# Mutating a nanobody against a PemK/MazF family toxin

The target is a type II toxin-antitoxin system PemK/MazF family toxin from Actinomycetota.

Target sequence: MNRGDVYSIILPQNAGHEISGKRFAVILQSDAFLPRSVVIIAPTSQSARPIVLRPQIEIGGDITRVVLDQVRAVSIDRLKDHIGTIEVHEQWAIDDAIRALFGLN

Starting nanobody, numbered sequentially along the chain: QVQLVESGGGLVQPGGSLRLSCAASGFTVSLYPMYWVRQAPGKGPEWLSHMGPLSGFTKYTDSVKGRFTISRDNAKNTLYLQMNSLKPDDTAVYYCVATIVTESIKYYWGQGTQVTVSS

Predicted starting complex, target first:
């Protein structure tokens, strides 16, 4: 498991507008802190509105968005199948969005 | 509307240097993610370098790190790639790429400029 790996995930249902159910998750946690029992991820959504905090990636030929405004920590047990790893330019777009989200520029 | 025009390619000997330019119009280069990408014959695209919006944080692939430098001139709305210590393996068409968010997220590519490193 490395930063930028994509896993299938089942996120808990809740009353809010948070992403839930069957999704993909992009590993955001640094390789220096992997593996852990709890892992920091961003969920994906094809229906998410395109904003700078939701970089575009391609999974299995399908376009989706990494929803960085809903970053969360999950138990590693929620990560099911390893689907693949994002491309380097997708990682760079995610890095930009993380810097913007946390005001680190 | 959005246009990216690369220039500065050419024939250079191994160990030589070139500076590529990407003149942008229809958007402000400092507000959007910018990239340099190259494609050698018979190979897929290789994303070489990135400049982030605003602060202009830079990234490089290992194959070019220390040899290539991405920069921009906001007054001229232009992105640059300074290429030093060129090798025959650097021979490719070089593209400037921008990610622009409007009603969707789109990648805009220039026409490319040829770089040939001949020994």
């Amino acid at each position: 498991m490395n930063r930028g790996d994509v896993y299938s995930i089942i996120l808990p249902q809740n009353a809010g507008h948070e992403i839930s159910g069957k999704r993909f998750a992009v590993i955001l946690q640094s390789d220096a802190f992997l593996p852990r029992s709890v892992v920091i991820i961003a969920p994906t959504s094809q229906s998410a509105r395109p904003i700078v905090l939701r970089p575009q990636i391609e999974i299995g030929g399908d376009i989706t968005r990494v929803v960085l405004d809903q970053v969360r920590a999950v138990s590693i047990d929620r990560l099911k199948d390893h689907i693949g790893t994002i491309e380097v330019h997708e990682q760079w777009a995610i890095d930009d969005a993380i810097r913007a989200l946390f005001g680190l520029n | 509307q959005v246009q990216l025009v690369e220039s500065g390619g050419g024939l250079v000997q191994p160990g030589g240097s070139l500076r590529l330019s990407c003149a942008a119009s229809g958007f402000t280069v400092s507000l959007y993610p910018m990239y340099w990408v190259r494609q050698a014959p018979g190979k897929g695209p290789e994303w070489l370098s990135h400049m982030g919006p605003l602060s202009g944080f830079t990234k490089y692939t290992d194959s070019v790190k220390g040899r290539f430098t991405i920069s921009r001139d906001n007054a001229k709305n232009t992105l640059y790639l300074q290429m030093n210590s060129l090798k025959p393996d650097d021979t490719a068409v070089y593209y400037c790429v921008a990610t622009i968010v409007t009603e969707s997220i789109k990648y805009y590519w220039g026409q490319g400029t040829q770089v040939t490193v001949s020994s």

All structures and binding outcomes here are computed, not measured.

## p.Tyr35Trp and p.Ser55Gly

Is binding lost with these mutations?

Result: Yes, predicted binding declines. In the starting nanobody, Tyr35 of CDR1 rests against the target's helical His89 and Trp92, while Ser55 of CDR2 touches target Asn105. The variant has no reliable pose to inspect, though tryptophan may fit poorly against that helix.

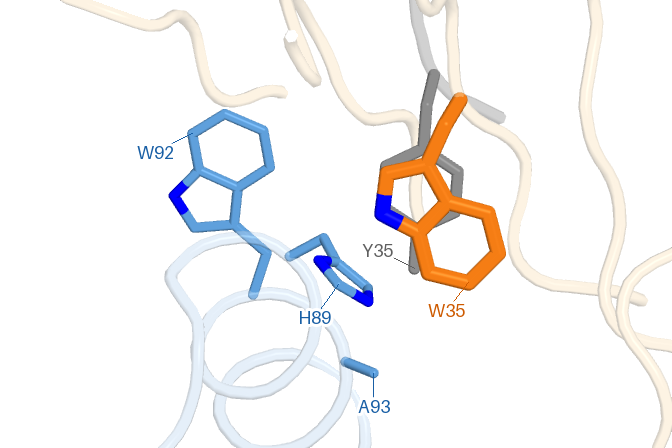
The p.Tyr35Trp site beside target His89, Trp92 and Ala93, with the old side chain gray, the new one orange and target residues blue. Only one of the repeated predictions is pictured each time, with dashes for its possible hydrogen bonds; some don't hold up in repeat predictions, and the text doesn't count them.

## p.Gly52Leu, p.Ser55Thr and p.Tyr107Arg

Do these mutations make the binder–target association less stable?

Result: Yes, the modelled association is less stable. Gly52 in CDR2 originally grazes target Asp96, and Tyr107 in CDR3 leans on target His89. Leucine could crowd the first spot and arginine removes a ring from the second, but without a dependable pose these are guesses.

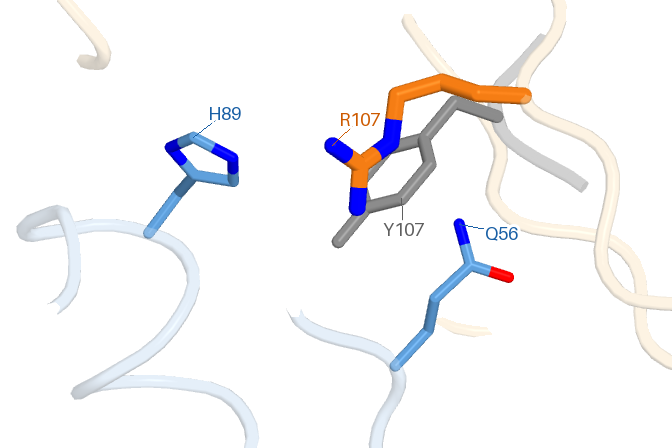
The p.Tyr107Arg site near target Gln56 and His89.

## p.Ser30Arg and p.Phe57Arg

Is binding gained or reduced with this pair?

Result: Neither; the prediction is essentially unchanged, and the pair is not kept. Position 30 in CDR1 makes no lasting contact either way. In CDR2, Arg57 lies against target Arg99 as phenylalanine did, so its long side chain may offset the repulsion between like charges.

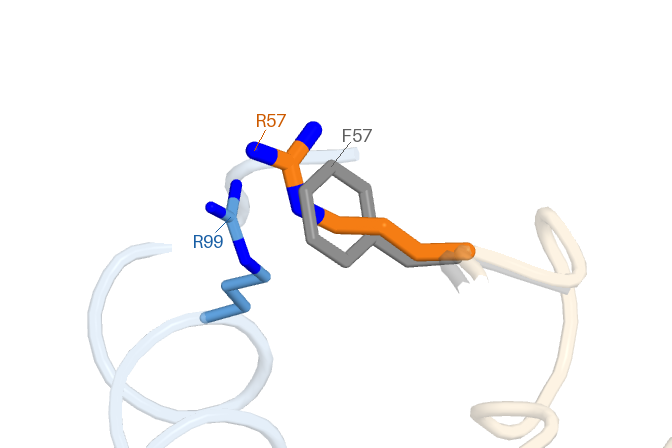
The p.Phe57Arg site beside target Arg99.

## p.Tyr35Val, p.Ser55His and p.Tyr107Ser

How does this variant stack up against the best design so far?

Result: Behind it in predicted binding. Both tyrosines that meet target His89 shrink, while the serine beside target Asn105 grows. Lost aromatic packing is a plausible cause, although no trustworthy pose emerges.

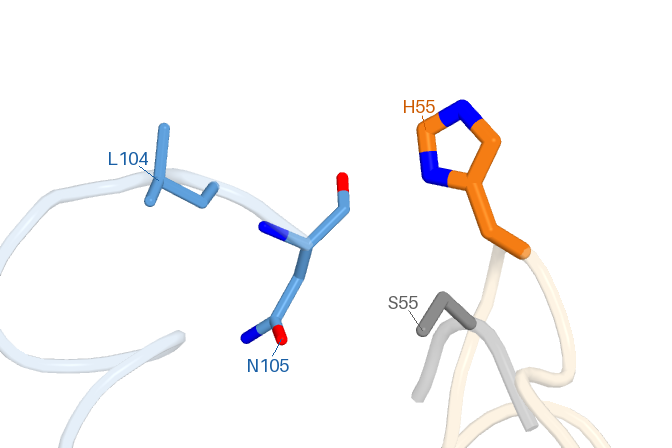
The p.Ser55His site near target Leu104 and Asn105.

## p.Tyr35Ile and p.Ser55Ile

Is binding lost with two isoleucines?

Result: Yes, computed binding declines, and the pose is again uncertain. Isoleucine is hydrophobic but lacks the flat ring that Tyr35 offers target His89 and Trp92. Position 55 changes in every Tyr35 variant, so the effects cannot be separated.

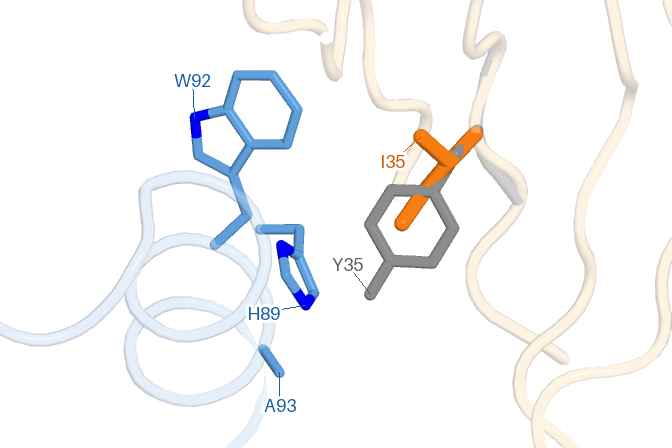
The p.Tyr35Ile site beside target His89, Trp92 and Ala93.

## p.Pro53Ala, p.Leu54Phe and p.Ser55Gly

Does this CDR2 trio make the association less stable?

Result: No, it is predicted to become more stable, and all three mutations carry forward. Pro53 only rested against target Asp96, whereas Ala53 hydrogen-bonds to it through the backbone, probably using the amide hydrogen that proline lacks. Leu54 had no lasting contact, but Phe54 reaches target Val52, Asp96 and Ala100.

Gly55 lets go of target Asn105, which the binder's Phe57 picks up, and the binder's His50 loses its hydrogen bond to Asp96. Glycine's presence here suggests that tryptophan was the problem in the first variant.

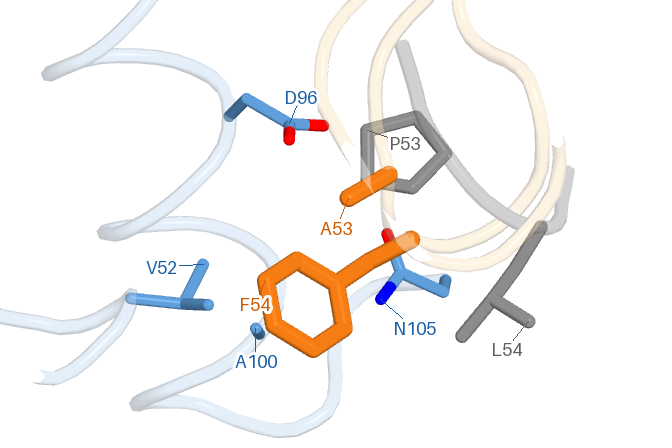
The p.Leu54Phe and p.Pro53Ala sites among target Val52, Asp96, Ala100 and Asn105.

## p.Phe54Tyr, p.Ile105Phe and p.Tyr107Asp

Is binding gained or reduced with these mutations?

Result: Reduced, in the prediction. Tyr54 loses phenylalanine's contacts, and Asp107 leaves target His89. In CDR3, Phe105 keeps isoleucine's contacts with target Pro50 and Gln56 and trades Arg65 for Arg54 and Pro55, apparently too little compensation.

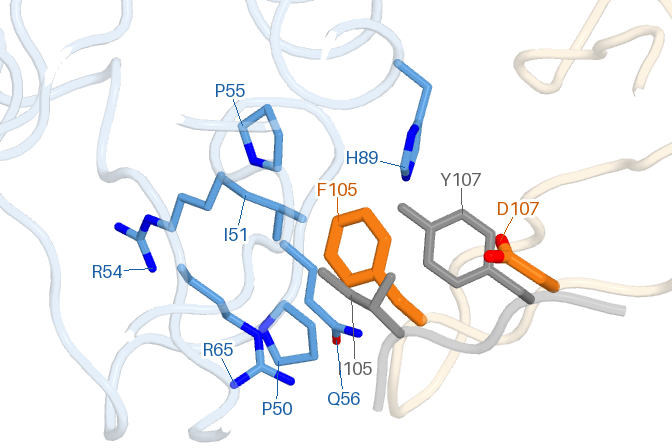
The p.Ile105Phe and p.Tyr107Asp sites near target Pro50, Gln56, Arg65 and His89.

## p.Thr102Asp and p.Ile105Pro

How does this CDR3 pair compare with the best design so far?

Result: Ahead in predicted binding, so both are kept. Thr102 only brushed target Pro50, while Asp102 makes a backbone hydrogen bond to target Arg65. Position 105 shifts from target Pro50, Gln56 and Arg65 to Ile63 and Arg65. The binder's Thr99, Lys106 and Tyr107 all gain contact with Gln56, suggesting that the loop settles differently against the target's strands.

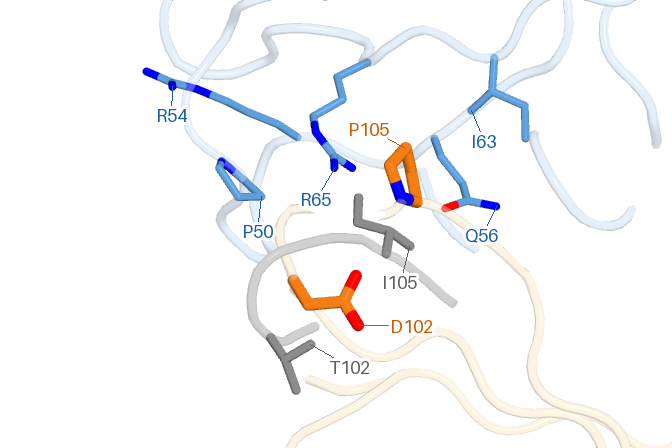
The p.Ile105Pro and p.Thr102Asp sites near target Pro50, Gln56, Ile63 and Arg65.

## p.Ala53Gly and p.Phe54Tyr

Is binding lost with this pair?

Result: Yes, modelled binding declines. Gly53 keeps its backbone bond to target Asp96, but position 54 loses its own and moves from around target Val52, Leu53 and Ala97 toward Arg99 and Asn105. The binder's Tyr107 also leaves target His89. A more flexible CDR2 may contribute.

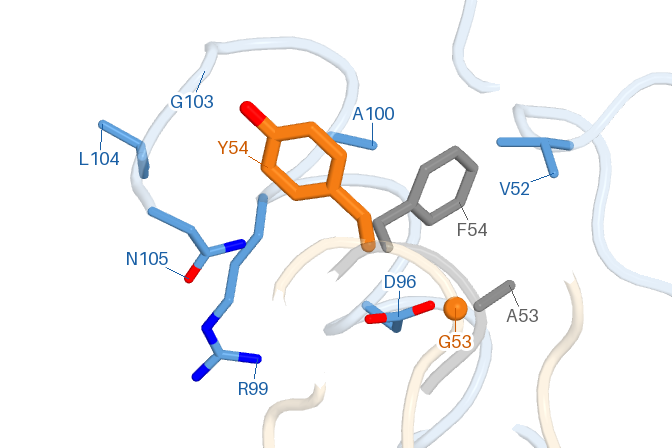
The p.Phe54Tyr and p.Ala53Gly sites near target Val52, Asp96, Arg99 and Asn105.

## p.Phe57Gly, p.Ser104Asp and p.Lys106Ser

Do these mutations make the association less stable?

Result: Yes, the computed association is less stable. In CDR3, previously idle position 104 gains a salt bridge to target Arg65, and Ser106 adds a hydrogen bond to that arginine. However, Gly57 gives up target Arg99, and the binder's Phe54 loses several contacts. The CDR2 losses seem to outweigh the gains.

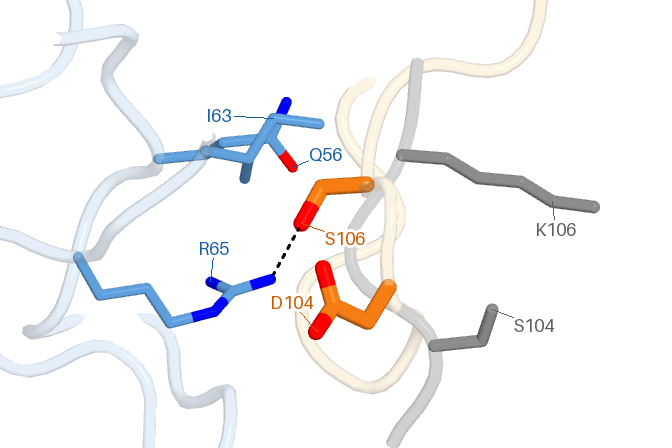
The p.Lys106Ser and p.Ser104Asp sites near target Gln56, Ile63 and Arg65, with the old binder overlaid on the new pose.

## p.Thr99Leu, p.Ser104Asp and p.Lys106Ser

Is binding gained or reduced with this combination?

Result: Gained, by prediction, and all three carry forward. Asp104 and Ser106 again engage target Arg65, this time with Phe57 intact. An acid and a hydroxyl suit arginine, and removing lysine takes away a like charge. The backbones of binder Val101 and Glu103 also bond to Arg65, and Tyr35 bonds to the backbone of target His89.

Leu99 in CDR3 gives up target Gln56 and only skims Ala93. The contrast with the previous variant could reflect keeping Phe57, adding Leu99, or both.

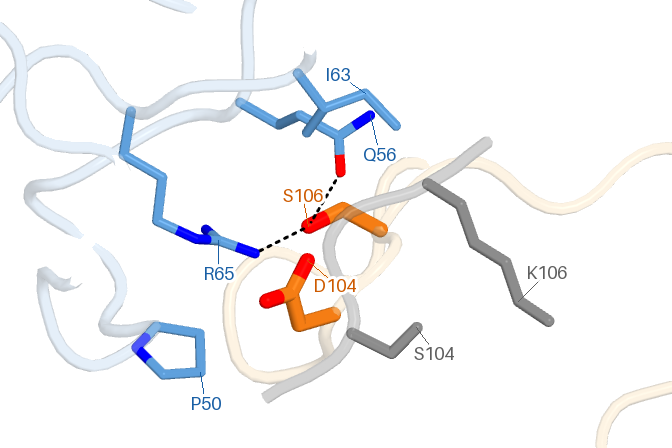
The p.Lys106Ser and p.Ser104Asp sites near target Pro50, Gln56 and Arg65, with the old binder overlaid on the new pose.

## p.Phe57Gly and p.Asp102Lys

How does this variant stack up against the best design so far?

Result: Behind it in modelled binding. Gly57 abandons target Arg99 and Asn105, while position 102, by now peripheral, grazes target Pro50 before and after. Both Gly57 variants fall back, hinting that this spot needs a substantial side chain.

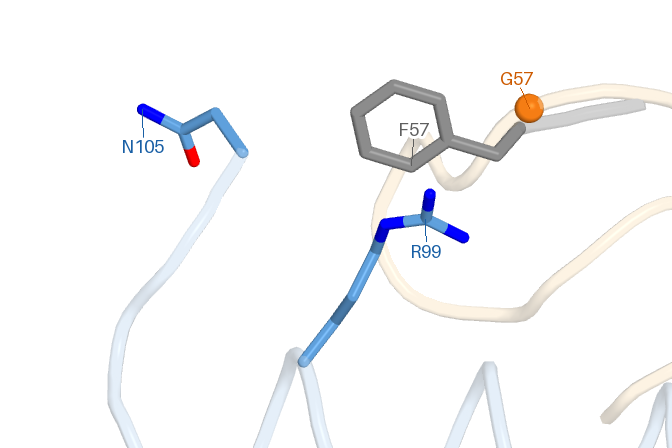
The p.Phe57Gly site beside target Arg99 and Asn105.

## p.Pro33Gly, p.Gly55Tyr and p.Asp102Glu

Is binding lost with these mutations?

Result: No, predicted binding is preserved, though the trio is not adopted. Gly33 in CDR1 drops a faint contact with target Asp96, Tyr55 sits more fully against target Asn105, and Glu102 stays peripheral. The salt bridge from binder Asp104 disappears, so it may be dispensable or offset by the new packing.

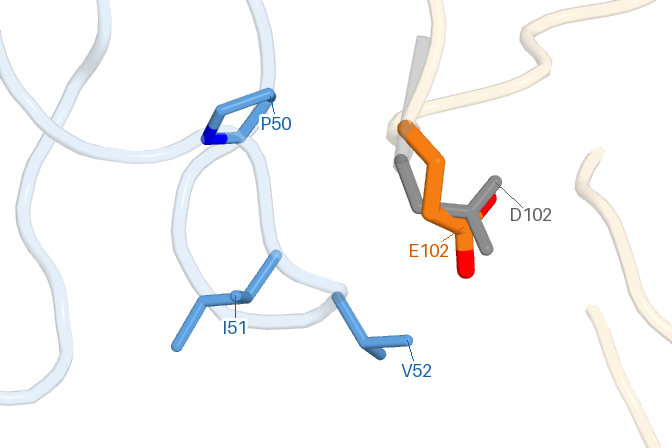
The p.Asp102Glu site near target Pro50, Ile51 and Val52.

## p.Phe54Tyr and p.Tyr107Leu

Does this pair make the association less stable?

Result: Yes, it is expected to be less stable. Phe54 now lies against target Arg99, Ala100, Gly103 and Asn105, and tyrosine keeps these and adds Leu104. Leu107 loses target His89 and only brushes Gln56, making it the likelier cause.

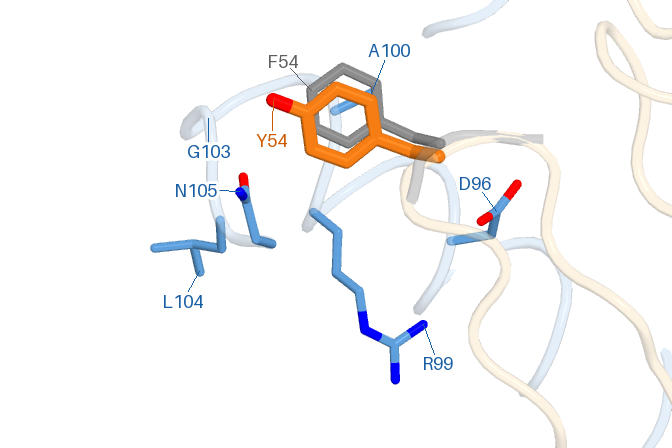
The p.Phe54Tyr site among target Asp96, Arg99, Ala100 and Asn105.

## p.His50Gln, p.Lys59Tyr and p.Val101Pro

Is binding gained or reduced with this trio?

Result: Neither; computed binding is about level, and none is kept. In CDR2, Gln50 trades packing on target Asp96 for hydrogen bonds to the backbone of Trp92 and Ala93. Tyr59 adds target Asp95 and removes a positive charge near Arg99. Both still touch Trp92, and Pro101 retains valine's contacts with target Val52 and Arg65, which may explain the tolerance.

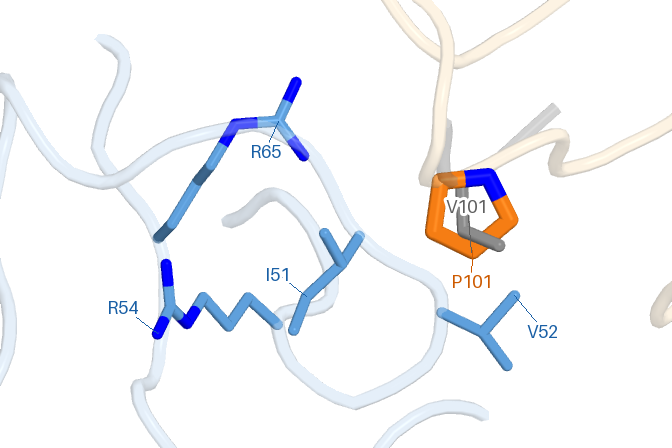
The p.Val101Pro site near target Val52 and Arg65.

## p.Gly52His, p.Phe57Gln and p.Pro105Glu

How does this variant compare with the best design so far?

Result: Far behind in predicted binding, with no credible pose. The mutations add bulk beside target Asp96, remove the ring against Arg99 and Asn105, and replace a rigid proline near Gln56. Both variants that enlarge Gly52 lose their pose, so space there may be tight.

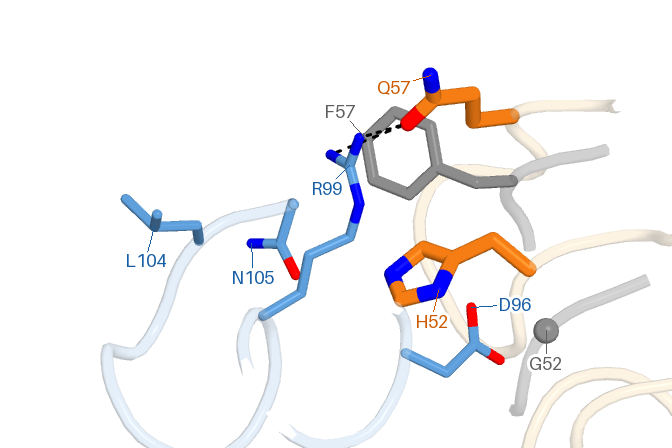
The p.Gly52His and p.Phe57Gln sites near target Asp96, Arg99 and Asn105.

## p.Phe54Tyr and p.Asp102Asn

Is binding lost with this pair?

Result: No, modelled binding holds, but the pair is not carried forward. Tyr54 again keeps phenylalanine's contacts and adds target Leu104, while Asn102 skims target Pro50 and Ile51 as aspartate did. This points to Leu107 as the trouble in the earlier pairing with Tyr54.

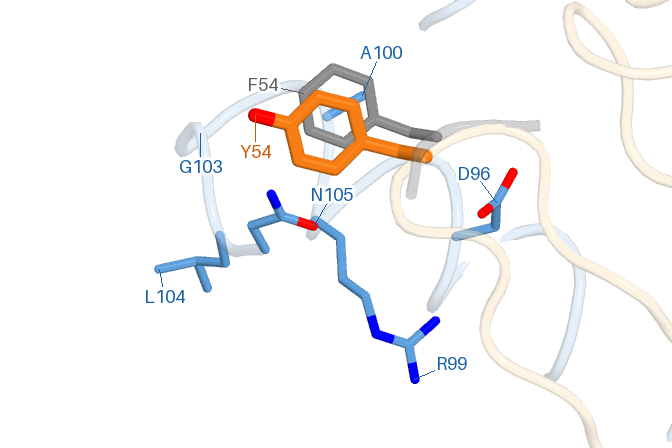
The p.Phe54Tyr site near target Asp96, Ala100, Leu104 and Asn105.

## p.His50Thr and p.Tyr107Phe

Do these mutations make the association less stable?

Result: Yes, the predicted association is much less stable. Phe107 still meets target His89, but the shorter Thr50 keeps only target Trp92 and loses Asp96. The binder's Tyr35 loses both its packing and its hydrogen bond at His89. The fit along the helix seems disturbed, and either mutation could be responsible.

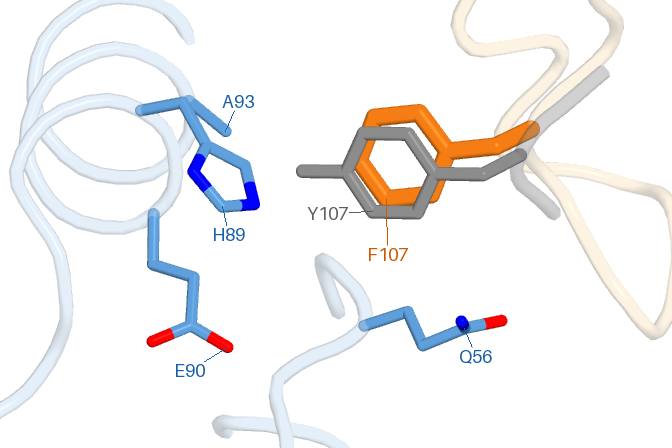
The p.Tyr107Phe site near target Gln56, His89, Glu90 and Ala93.

## p.Tyr32Asn and p.Phe54Gln

Is binding gained or reduced with this pair?

Result: Gained, in the prediction, and both are kept. Position 32 in CDR1 makes no lasting contact either way. Gln54 gives up target Arg99 and Gly103, keeps Ala100 and the backbone bond to Asp96, and adds a hydrogen bond to target Asn105. Its amide plausibly suits this polar neighbor, although an indirect effect of Asn32 remains possible. Elsewhere, binder Asp104 gains target Pro50, and Val101 loses its bond to Arg65.

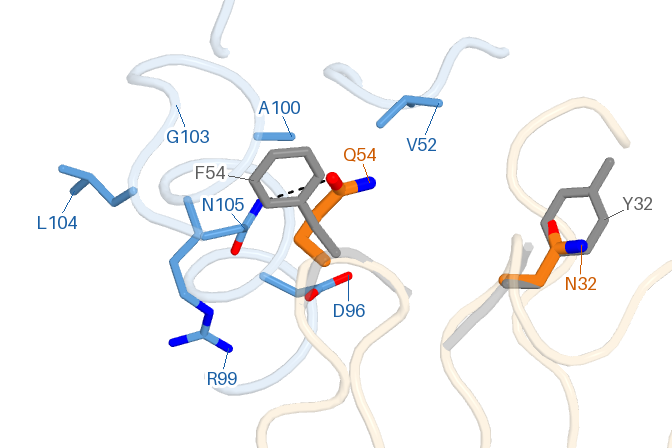
The p.Phe54Gln and p.Tyr32Asn sites, with target Asp96, Arg99, Ala100 and Asn105.

## The resulting design

This last variant is the best overall, with a confidently modelled interface and far better predicted binding than the start. It carries p.Tyr32Asn, p.Pro53Ala, p.Leu54Gln, p.Ser55Gly, p.Thr99Leu, p.Thr102Asp, p.Ser104Asp, p.Ile105Pro and p.Lys106Ser.

Final sequence: QVQLVESGGGLVQPGGSLRLSCAASGFTVSLNPMYWVRQAPGKGPEWLSHMGAQGGFTKYTDSVKGRFTISRDNAKNTLYLQMNSLKPDDTAVYYCVALIVDEDPSYYWGQGTQVTVSS

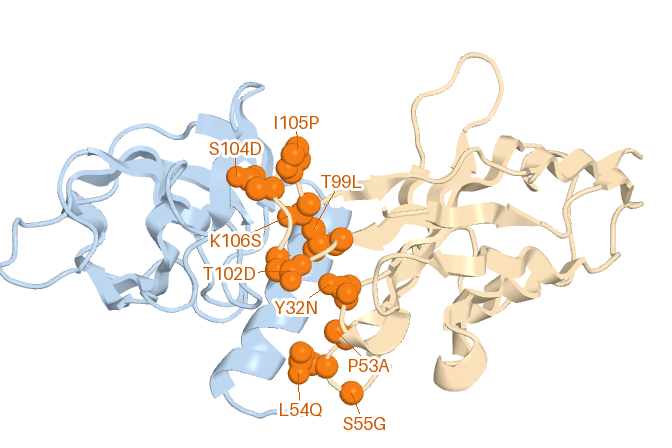
The whole final complex, with the target pale blue, the binder pale orange and side chains that differ from the start as orange spheres.

## What this target wants from a binder

Around target His89 and Trp92, the predictions favor aromatic packing from binder Tyr35, Tyr107 and framework Trp47, with histidine or glutamine at 50. Near target Asp96, they favor a small residue at 52 and free backbone amides at 53 and 54. Glutamine at 54 suits target Asn105, and a large side chain at 57 covers Arg99. At target Gln56 and Arg65, they favor a CDR3 with Pro105, acidic Asp104, small polar Ser106 and backbone groups available for hydrogen bonding.

The changes to avoid are replacing either tyrosine, enlarging Gly52, shortening His50 to threonine and stripping position 57 to glycine. Each was tested only alongside other mutations, so these cautions remain inferences from predicted outcomes.